# A nanobody against enoyl-CoA hydratase

The target is an enoyl-CoA hydratase from Mycobacteriales: MNHVRTQDFSVIRCASADGIRHIQLSDAERNNTLGPQMVMELRTAIEKSTASETLLFSAEGRNFCAGGDHDELAKLSTDEFRAYVTGLKSLFGEILTASPSVVCVQRAAVGGGAELALRADLILAGDDAYFQFPQLSVGARVGAETLALLISRVGLGKARRWCLTGERIDAPSALKAGLIDDVVEPSELLSVGTDLAKKLAELSGAGVSRFKSTVNSLIVPADHSGIAVR

The starting binder is a nanobody (VHH): EVQLVESGGGLVQAGGSLRLSCAASGFTLSNSNMYWYRQAPGKEREWVAAIILRRFPYYADSVKGRFTISRDNSKNTVYLQMNSLKPEDTAVYYCNVLVFITEFDITDYWGQGTQVTVSS

This is the structural model for those sequences.
Amino acid sequence: MNHVRTQDFSVIRCASADGIRHIQLSDAERNNTLGPQMVMELRTAIEKSTASETLLFSAEGRNFCAGGDHDELAKLSTDEFRAYVTGLKSLFGEILTASPSVVCVQRAAVGGGAELALRADLILAGDDAYFQFPQLSVGARVGAETLALLISRVGLGKARRWCLTGERIDAPSALKAGLIDDVVEPSELLSVGTDLAKKLAELSGAGVSRFKSTVNSLIVPADHSGIAVR
Amino acid sequence: EVQLVESGGGLVQAGGSLRLSCAASGFTLSNSNMYWYRQAPGKEREWVAAIILRRFPYYADSVKGRFTISRDNSKNTVYLQMNSLKPEDTAVYYCNVLVFITEFDITDYWGQGTQVTVSS
Repeated sequence: MNHVRTQDFSVIRCASADGIRHIQLSDAERNNTLGPQMVMELRTAIEKSTASETLLFSAEGRNFCAGGDHDELAKLSTDEFRAYVTGLKSLFGEILTASPSVVCVQRAAVGGGAELALRADLILAGDDAYFQFPQLSVGARVGAETLALLISRVGLGKARRWCLTGERIDAPSALKAGLIDDVVEPSELLSVGTDLAKKLAELSGAGVSRFKSTVNSLIVPADHSGIAVR
Repeated sequence: EVQLVESGGGLVQAGGSLRLSCAASGFTLSNSNMYWYRQAPGKEREWVAAIILRRFPYYADSVKGRFTISRDNSKNTVYLQMNSLKPEDTAVYYCNVLVFITEFDITDYWGQGTQVTVSS
């Protein structure tokens, strides 16, 4: 019996094997929206990983993550909304500062879903994937941490254009711009991502931790980061 | 100084209408989530309606179809149009605004409330 004290997760699935903590978004009916339950369960899954594990993120269903669910968010009280925003900050900071991570994106990564993907160290996409930053068109924000990561990957021009237009960025365009690290056949996405995660799991944890800390200090503004001292 | 001031409450017969206003000063509503709450005597404060993001009004099931939340950015004011009022709508109505300072740093403000009384 591998180390799993199974919690009943409702919107994700988790497994640990071969130095990998595989975290799969599994709310396909709602396009894996990044709502309060999803945020809480992702944080729990990361918290329960060991320092020696590499994180592998994937998604079940058609789309990787469609971002926030307006109906769900609108029903939150003001205090619950504040807790949600605090939880989201913590989730993003944990991914940035945790063990090495690989994310596998199929189809839509939109708004908060694109922001989630940007927190991973390595980003793989199926050739059917697209990214979208539509926050400005709906009166939301693209946060400073997301902008820092996006600008660092694609440069100011592309980052500005994509956020202002809200246009879809297909996988070939995302690769060419540097938003993502590789494009693979959708049927091979998880196996290629798993192999990459295994390669990262062979690295020294202390060395990786220092590397990520250095990268984050050069890129992410301290005043707007989701990085927390834990 | 930041203030939210509700107005438009009063006594109305069942089936009637009222329009509540919440005027903001000291900040602009354009970068905010806007909420209406109500509290009946002896009950907990409950959410009634919200505008989150720029355009997405939402309602509690008990008021859906009868109440409409809206805003006028030029007057820095949020409204609650209440139609087909019922005695169970009797409560103090509060305006609440959640302001994003950054994407992860938020604060909120409350008005003092306005009484709505619906007689049978």

The site combines a largely helical stretch of the target, His70 to Phe92, with a mostly looped segment, Leu136 to Thr146. The binder meets it chiefly through CDR2 and CDR3. Residues are numbered sequentially along each chain, without an antibody numbering scheme.

All structures and outcomes here come from computation, not measurement. Each variant alters the binder and is compared with the parent sequence, the best design up to that point.

## The CDR2 and CDR3 contact surfaces

With Y58L/I106L, the modelled interface deteriorates sharply. In the parent, CDR2's Tyr58 lies against target His70, Asp71 and Ala74, and CDR3's Ile106 against target Arg82 and Val85. The variant cannot be placed on the target with confidence, so its contacts are unknown.

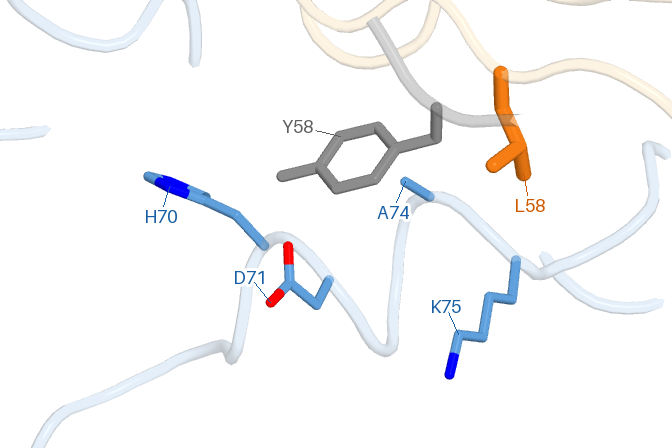
Y58L is shown near target His70, Asp71 and Ala74, with the old side chain gray, the new one orange and target residues blue. Here and below, any dashes link polar atoms that lie close in one sampled model; the text follows the consensus of the predictions, so the two can differ.

I52W/F56D/E103N is predicted to be very harmful, and no reliable complex emerges. Binder Ile52 normally rests on target Leu73 and Ala74, Phe56 on His70, and Glu103 hydrogen-bonds to the backbone of Ala144 and Glu145. The bulk of tryptophan, an aspartate near target Asp71, or the shorter reach of asparagine could each contribute.

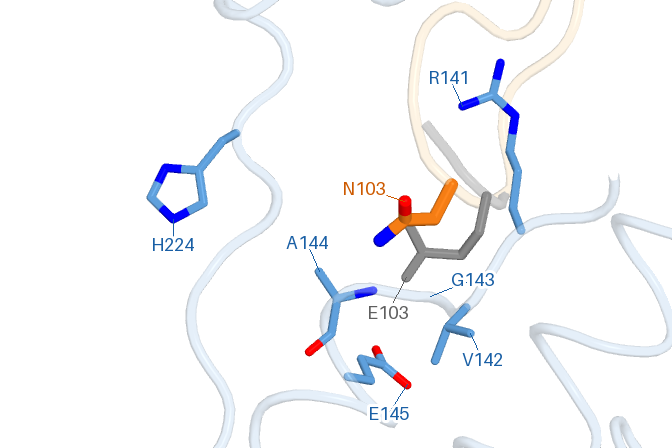
E103N is shown beside target Gly143, Ala144 and Glu145.

F56T/F100D also makes the modelled interface much worse, leaving the binder's placement uncertain. Small polar side chains replace the rings that touch target His70 and Phe81. Aspartate may be a poor neighbour for the nonpolar Phe81, though its effect is not isolated.

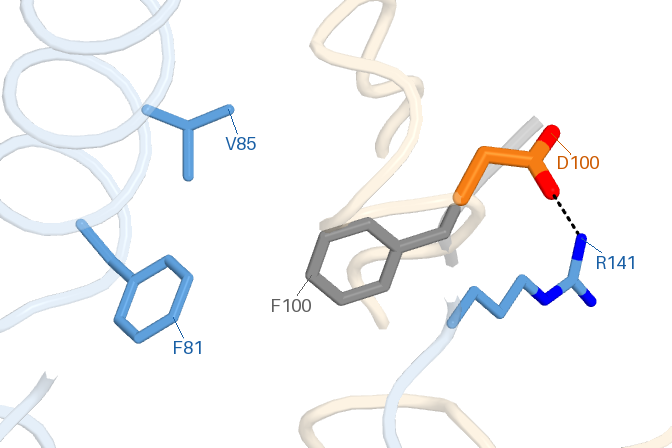
F100D is shown with target Phe81, Val85 and Arg141.

For I52V/N96Y/F104Y, the prediction is again severe harm, with no dependable structure. Valine offers less surface to target Leu73 and Ala74, and a large ring replaces the Asn96 amide that hydrogen-bonds to target Thr78. Phe104, which contacts target Leu88 and Lys89, gains a hydroxyl that may be hard to accommodate.

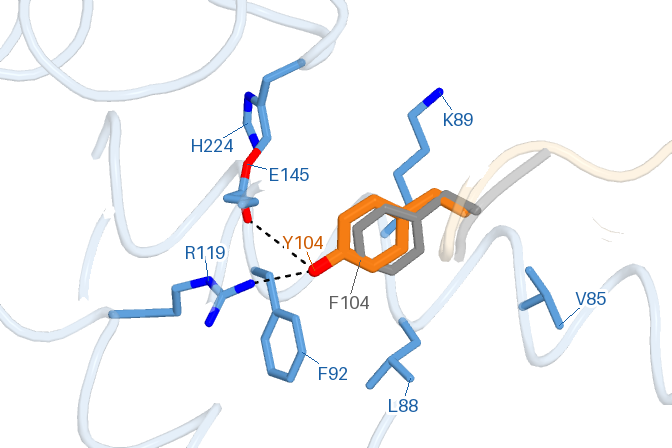
F104Y is shown among target Val85, Leu88, Lys89 and Phe92.

With I106L alone, the modelled interface improves. Leucine touches the same target residues, Arg82 and Val85, and its different branching may suit the helix better. Elsewhere, binder Tyr35 and Arg55 reach target Thr78 and Val138, while Leu53 leaves Ala140. This variant becomes the parent, and it implicates Y58L in the earlier pair's result.

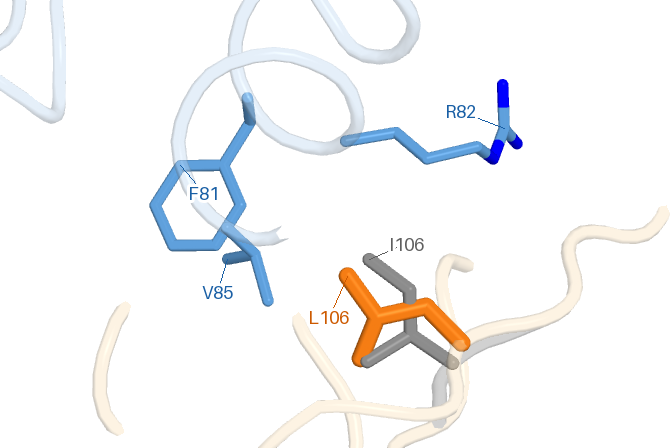
I106L is shown against target Phe81, Arg82 and Val85.

I52T/F56H/F100W is predicted to be strongly harmful and yields no trustworthy arrangement of the chains. The binder's contacts with target Leu73, Ala74 and His70 receive more polar side chains, while the ring beside target Phe81 and Arg141 grows. Weaker nonpolar contact and crowding are both plausible causes.

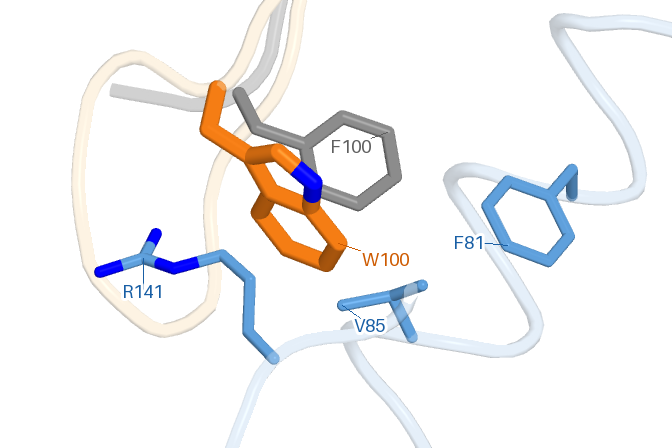
F100W is shown near target Phe81, Val85 and Arg141.

## Around target Phe81

N33L, in CDR1, is predicted to be harmful. Asn33 only grazes target Phe81, whereas leucine sits against it. Binder Leu53 and Glu103 also gain packing on target Ala140 and Ala144, although Arg55 loses Val138. These contacts do not explain the decline.

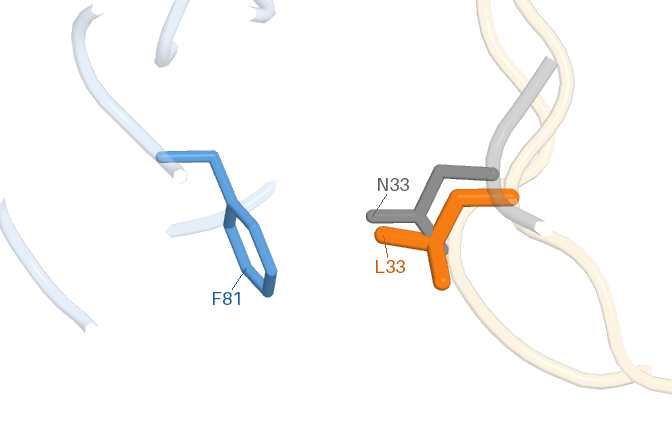
N33L is shown next to target Phe81.

Under L106H, the modelled interface deteriorates greatly, and the binder has no credible position. A polar ring replaces the leucine lying on target Val85 and Arg82. Since isoleucine and leucine both fit here, the position probably favors an aliphatic side chain.

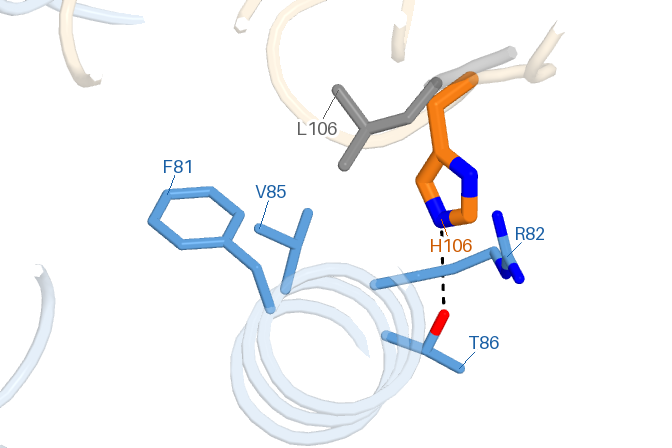
L106H is shown with target Phe81, Arg82 and Val85.

N33L/L53Y/P57T improves the modelled interface substantially and becomes the parent. Leu33 again meets target Phe81. In CDR2, Leu53 touches only target His70, but Tyr53 spans His70, Gly139 and Ala140, linking both parts of the site. Thr57 brushes target Ala74, where proline had no stable contact.

Binder Trp47 and Tyr35 gain contacts along target Lys75 to Ser77, while Tyr58 leaves His70 and Asp71, and Arg55 leaves Val138. The bridging ring is an attractive explanation, but neither CDR2 change is isolated. Evidently a change that is unfavorable alone can belong to a favorable combination.

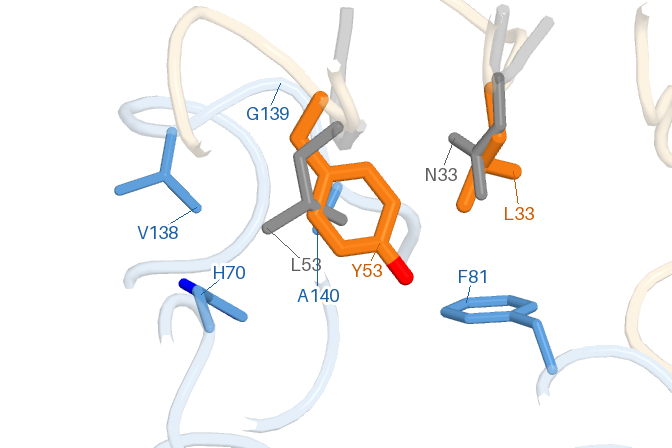
L53Y and N33L are shown with target His70, Phe81, Gly139 and Ala140.

## The His70 patch, Thr78 and the target loop

F56Y/L98N/D108F is predicted to be very harmful. Tyr56 keeps target His70 and adds Val138. In CDR3, however, Asn98 scarcely reaches target Thr78 and Phe81, which leucine covered, and Phe108 touches Thr78 and Arg82 without aspartate's salt bridge to the arginine. Framework Tyr37 also loses its hydrogen bond to the target's Thr78 backbone.

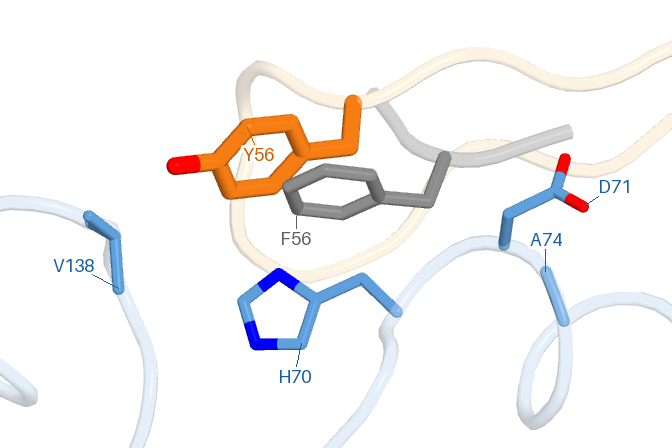
F56Y is shown with target His70, Asp71 and Val138.

F56Y by itself is predicted to be harmless, with no clear gain, so the parent stays. Either ring rests on target His70. The preceding loss therefore probably comes from L98N, D108F or both.

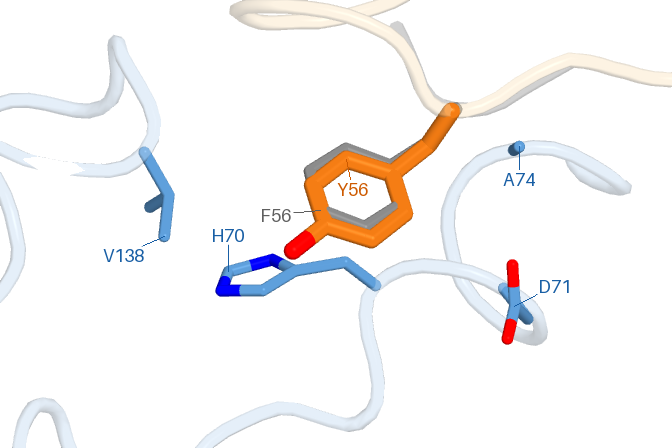
F56Y is shown near target His70, Asp71 and Ala74.

With E103Y, the modelled interface deteriorates. Binder Glu103 lies against target Gly143 and Ala144, whereas tyrosine contacts Arg141 to Gly143 and hydrogen-bonds to Glu115. Binder Arg54 loses a hydrogen bond to the backbone of target Ser137, and Leu106 shifts from Phe81 to Arg82. A carboxylate may better suit the start of the target helix at Ala144, where backbone NH groups are typically exposed.

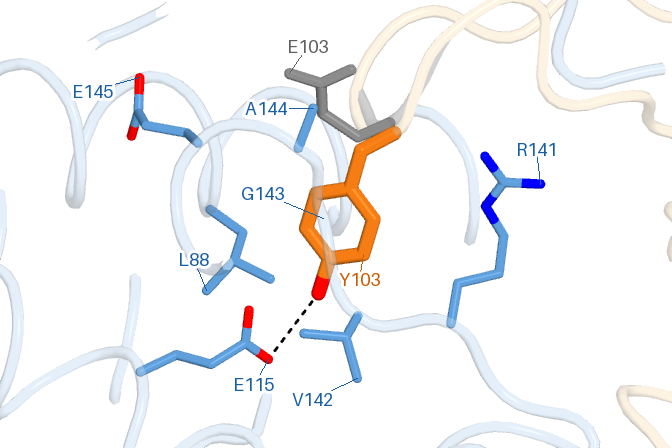
E103Y is shown with target Glu115 and Arg141 to Ala144.

F56W/N96Q brings a large deterioration in the modelled interface. Trp56 adds target Val138 to its His70 contact, and Gln96 still hydrogen-bonds to target Thr78 but no longer packs against it. Binder Tyr58 gains a hold on target Asp71, yet Tyr35 loses Ser77 and Thr78, and Tyr37 loses its bond to the Thr78 backbone. Either enlarged side chain could be displacing the binder from this threonine.

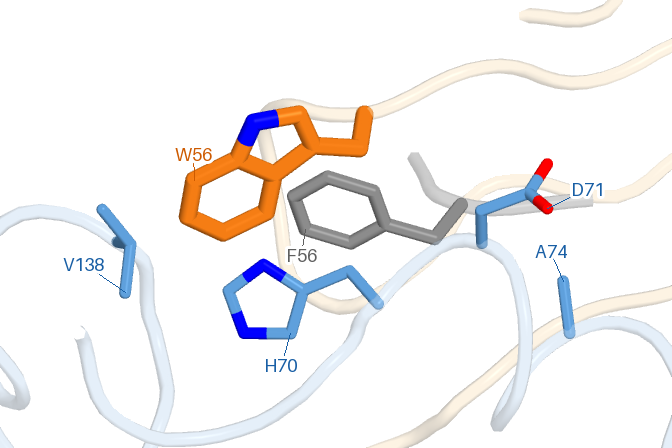
F56W is shown beside target His70, Asp71 and Val138.

## CDR2 along the target helix

L29V/Y58G is predicted to be helpful and is carried forward. CDR1 position 29 has no lasting target contact before or after. Tyr58 lies on target Ala74 and Lys75, which glycine hardly touches. Binder Asn31 and Tyr37 gain packing on target Gly139 and Thr78, while Tyr35 and Trp47 lose Ser77 and Leu76. Removing the ring may let the binder settle differently, although L29V could also act indirectly.

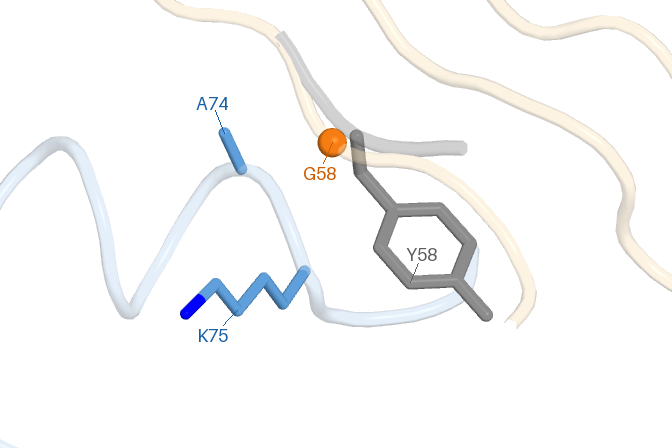
Y58G is shown opposite target Ala74 and Lys75.

With I52T/F56K, the modelled interface deteriorates markedly. Thr52 keeps target Ala74 but loses Leu73. Lys56 retains target His70 and forms a salt bridge with Asp71, but gives up Val138. Binder Arg54 gains a hydrogen bond to target His70 and loses one to the Ser137 backbone. The new polar contacts apparently fail to compensate for what is lost.

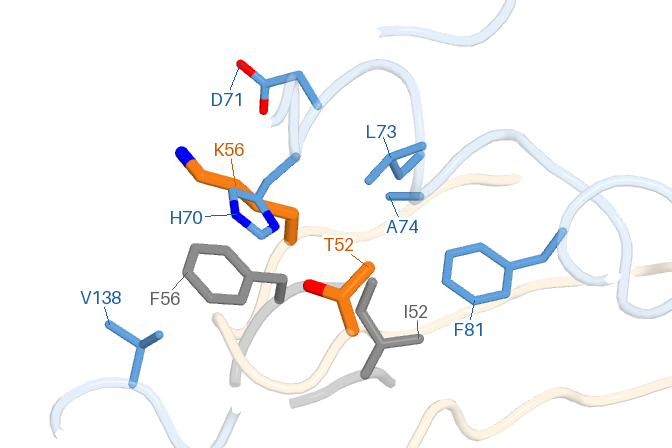
F56K and I52T are shown with target His70, Asp71, Leu73, Ala74 and Val138.

Y53F/F56N/F100H is predicted to be harmless but no better, and the parent is retained. Phe53 preserves tyrosine's contacts with target His70, Phe81, Gly139 and Ala140, suggesting that the hydroxyl is dispensable. Asn56 keeps target His70 and trades Val138 for a hydrogen bond to Asp71, while His100 keeps Arg141 but loses Val85. In this combination, neither position 56 nor 100 requires phenylalanine.

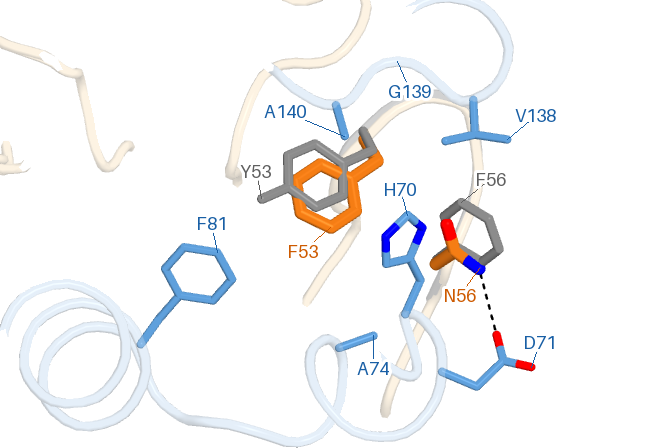
Y53F and F56N are shown with target His70, Asp71, Phe81 and Val138 to Ala140.

## What the target favors

The best design carries L29V/N33L/L53Y/P57T/Y58G/I106L, and its confidently modelled interface is far better than the starting one.

Its sequence is: EVQLVESGGGLVQAGGSLRLSCAASGFTVSNSLMYWYRQAPGKEREWVAAIIYRRFTGYADSVKGRFTISRDNSKNTVYLQMNSLKPEDTAVYYCNVLVFITEFDLTDYWGQGTQVTVSS

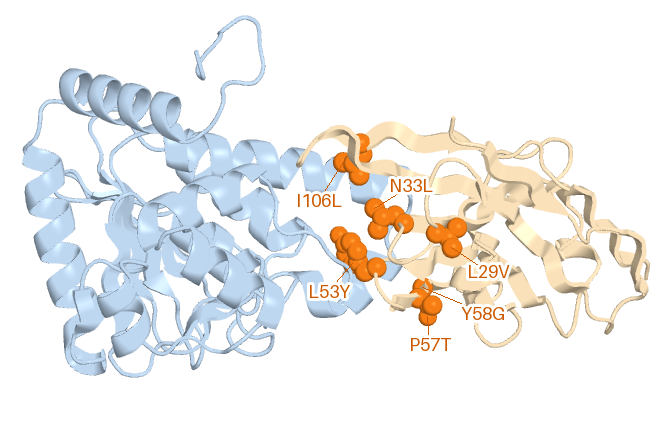
The whole final complex is shown with the target pale blue, the binder pale orange and side chains that differ from the start as orange spheres.

The predictions favor nonpolar cover for the target's Phe81 to Phe92 face, supplied by binder Leu98, Phe104 and Leu106. They favor an aromatic ring at binder position 53, bridging target His70 and the loop, and Ile52 against target Leu73 and Ala74. Every variant replacing that isoleucine fares badly, though each also carries other changes.

The favored polar anchors are binder Tyr37 and Asn96 at target Thr78, Arg54 along the Leu136 to Val138 backbone, and Glu103 at the Ala144 and Glu145 backbone. Binder Asp105 and Asp108 pair with target Lys89 and Arg82. Position 56 accepts tyrosine and, in combination, asparagine, while position 58 can do without a side chain.

The predictions argue against histidine at binder position 106, tyrosine at 103, leucine at 58 in the starting context, and combinations that loosen the hold on target Thr78. An added contact is no assurance of better predicted binding, because the rest of the interface can shift in response.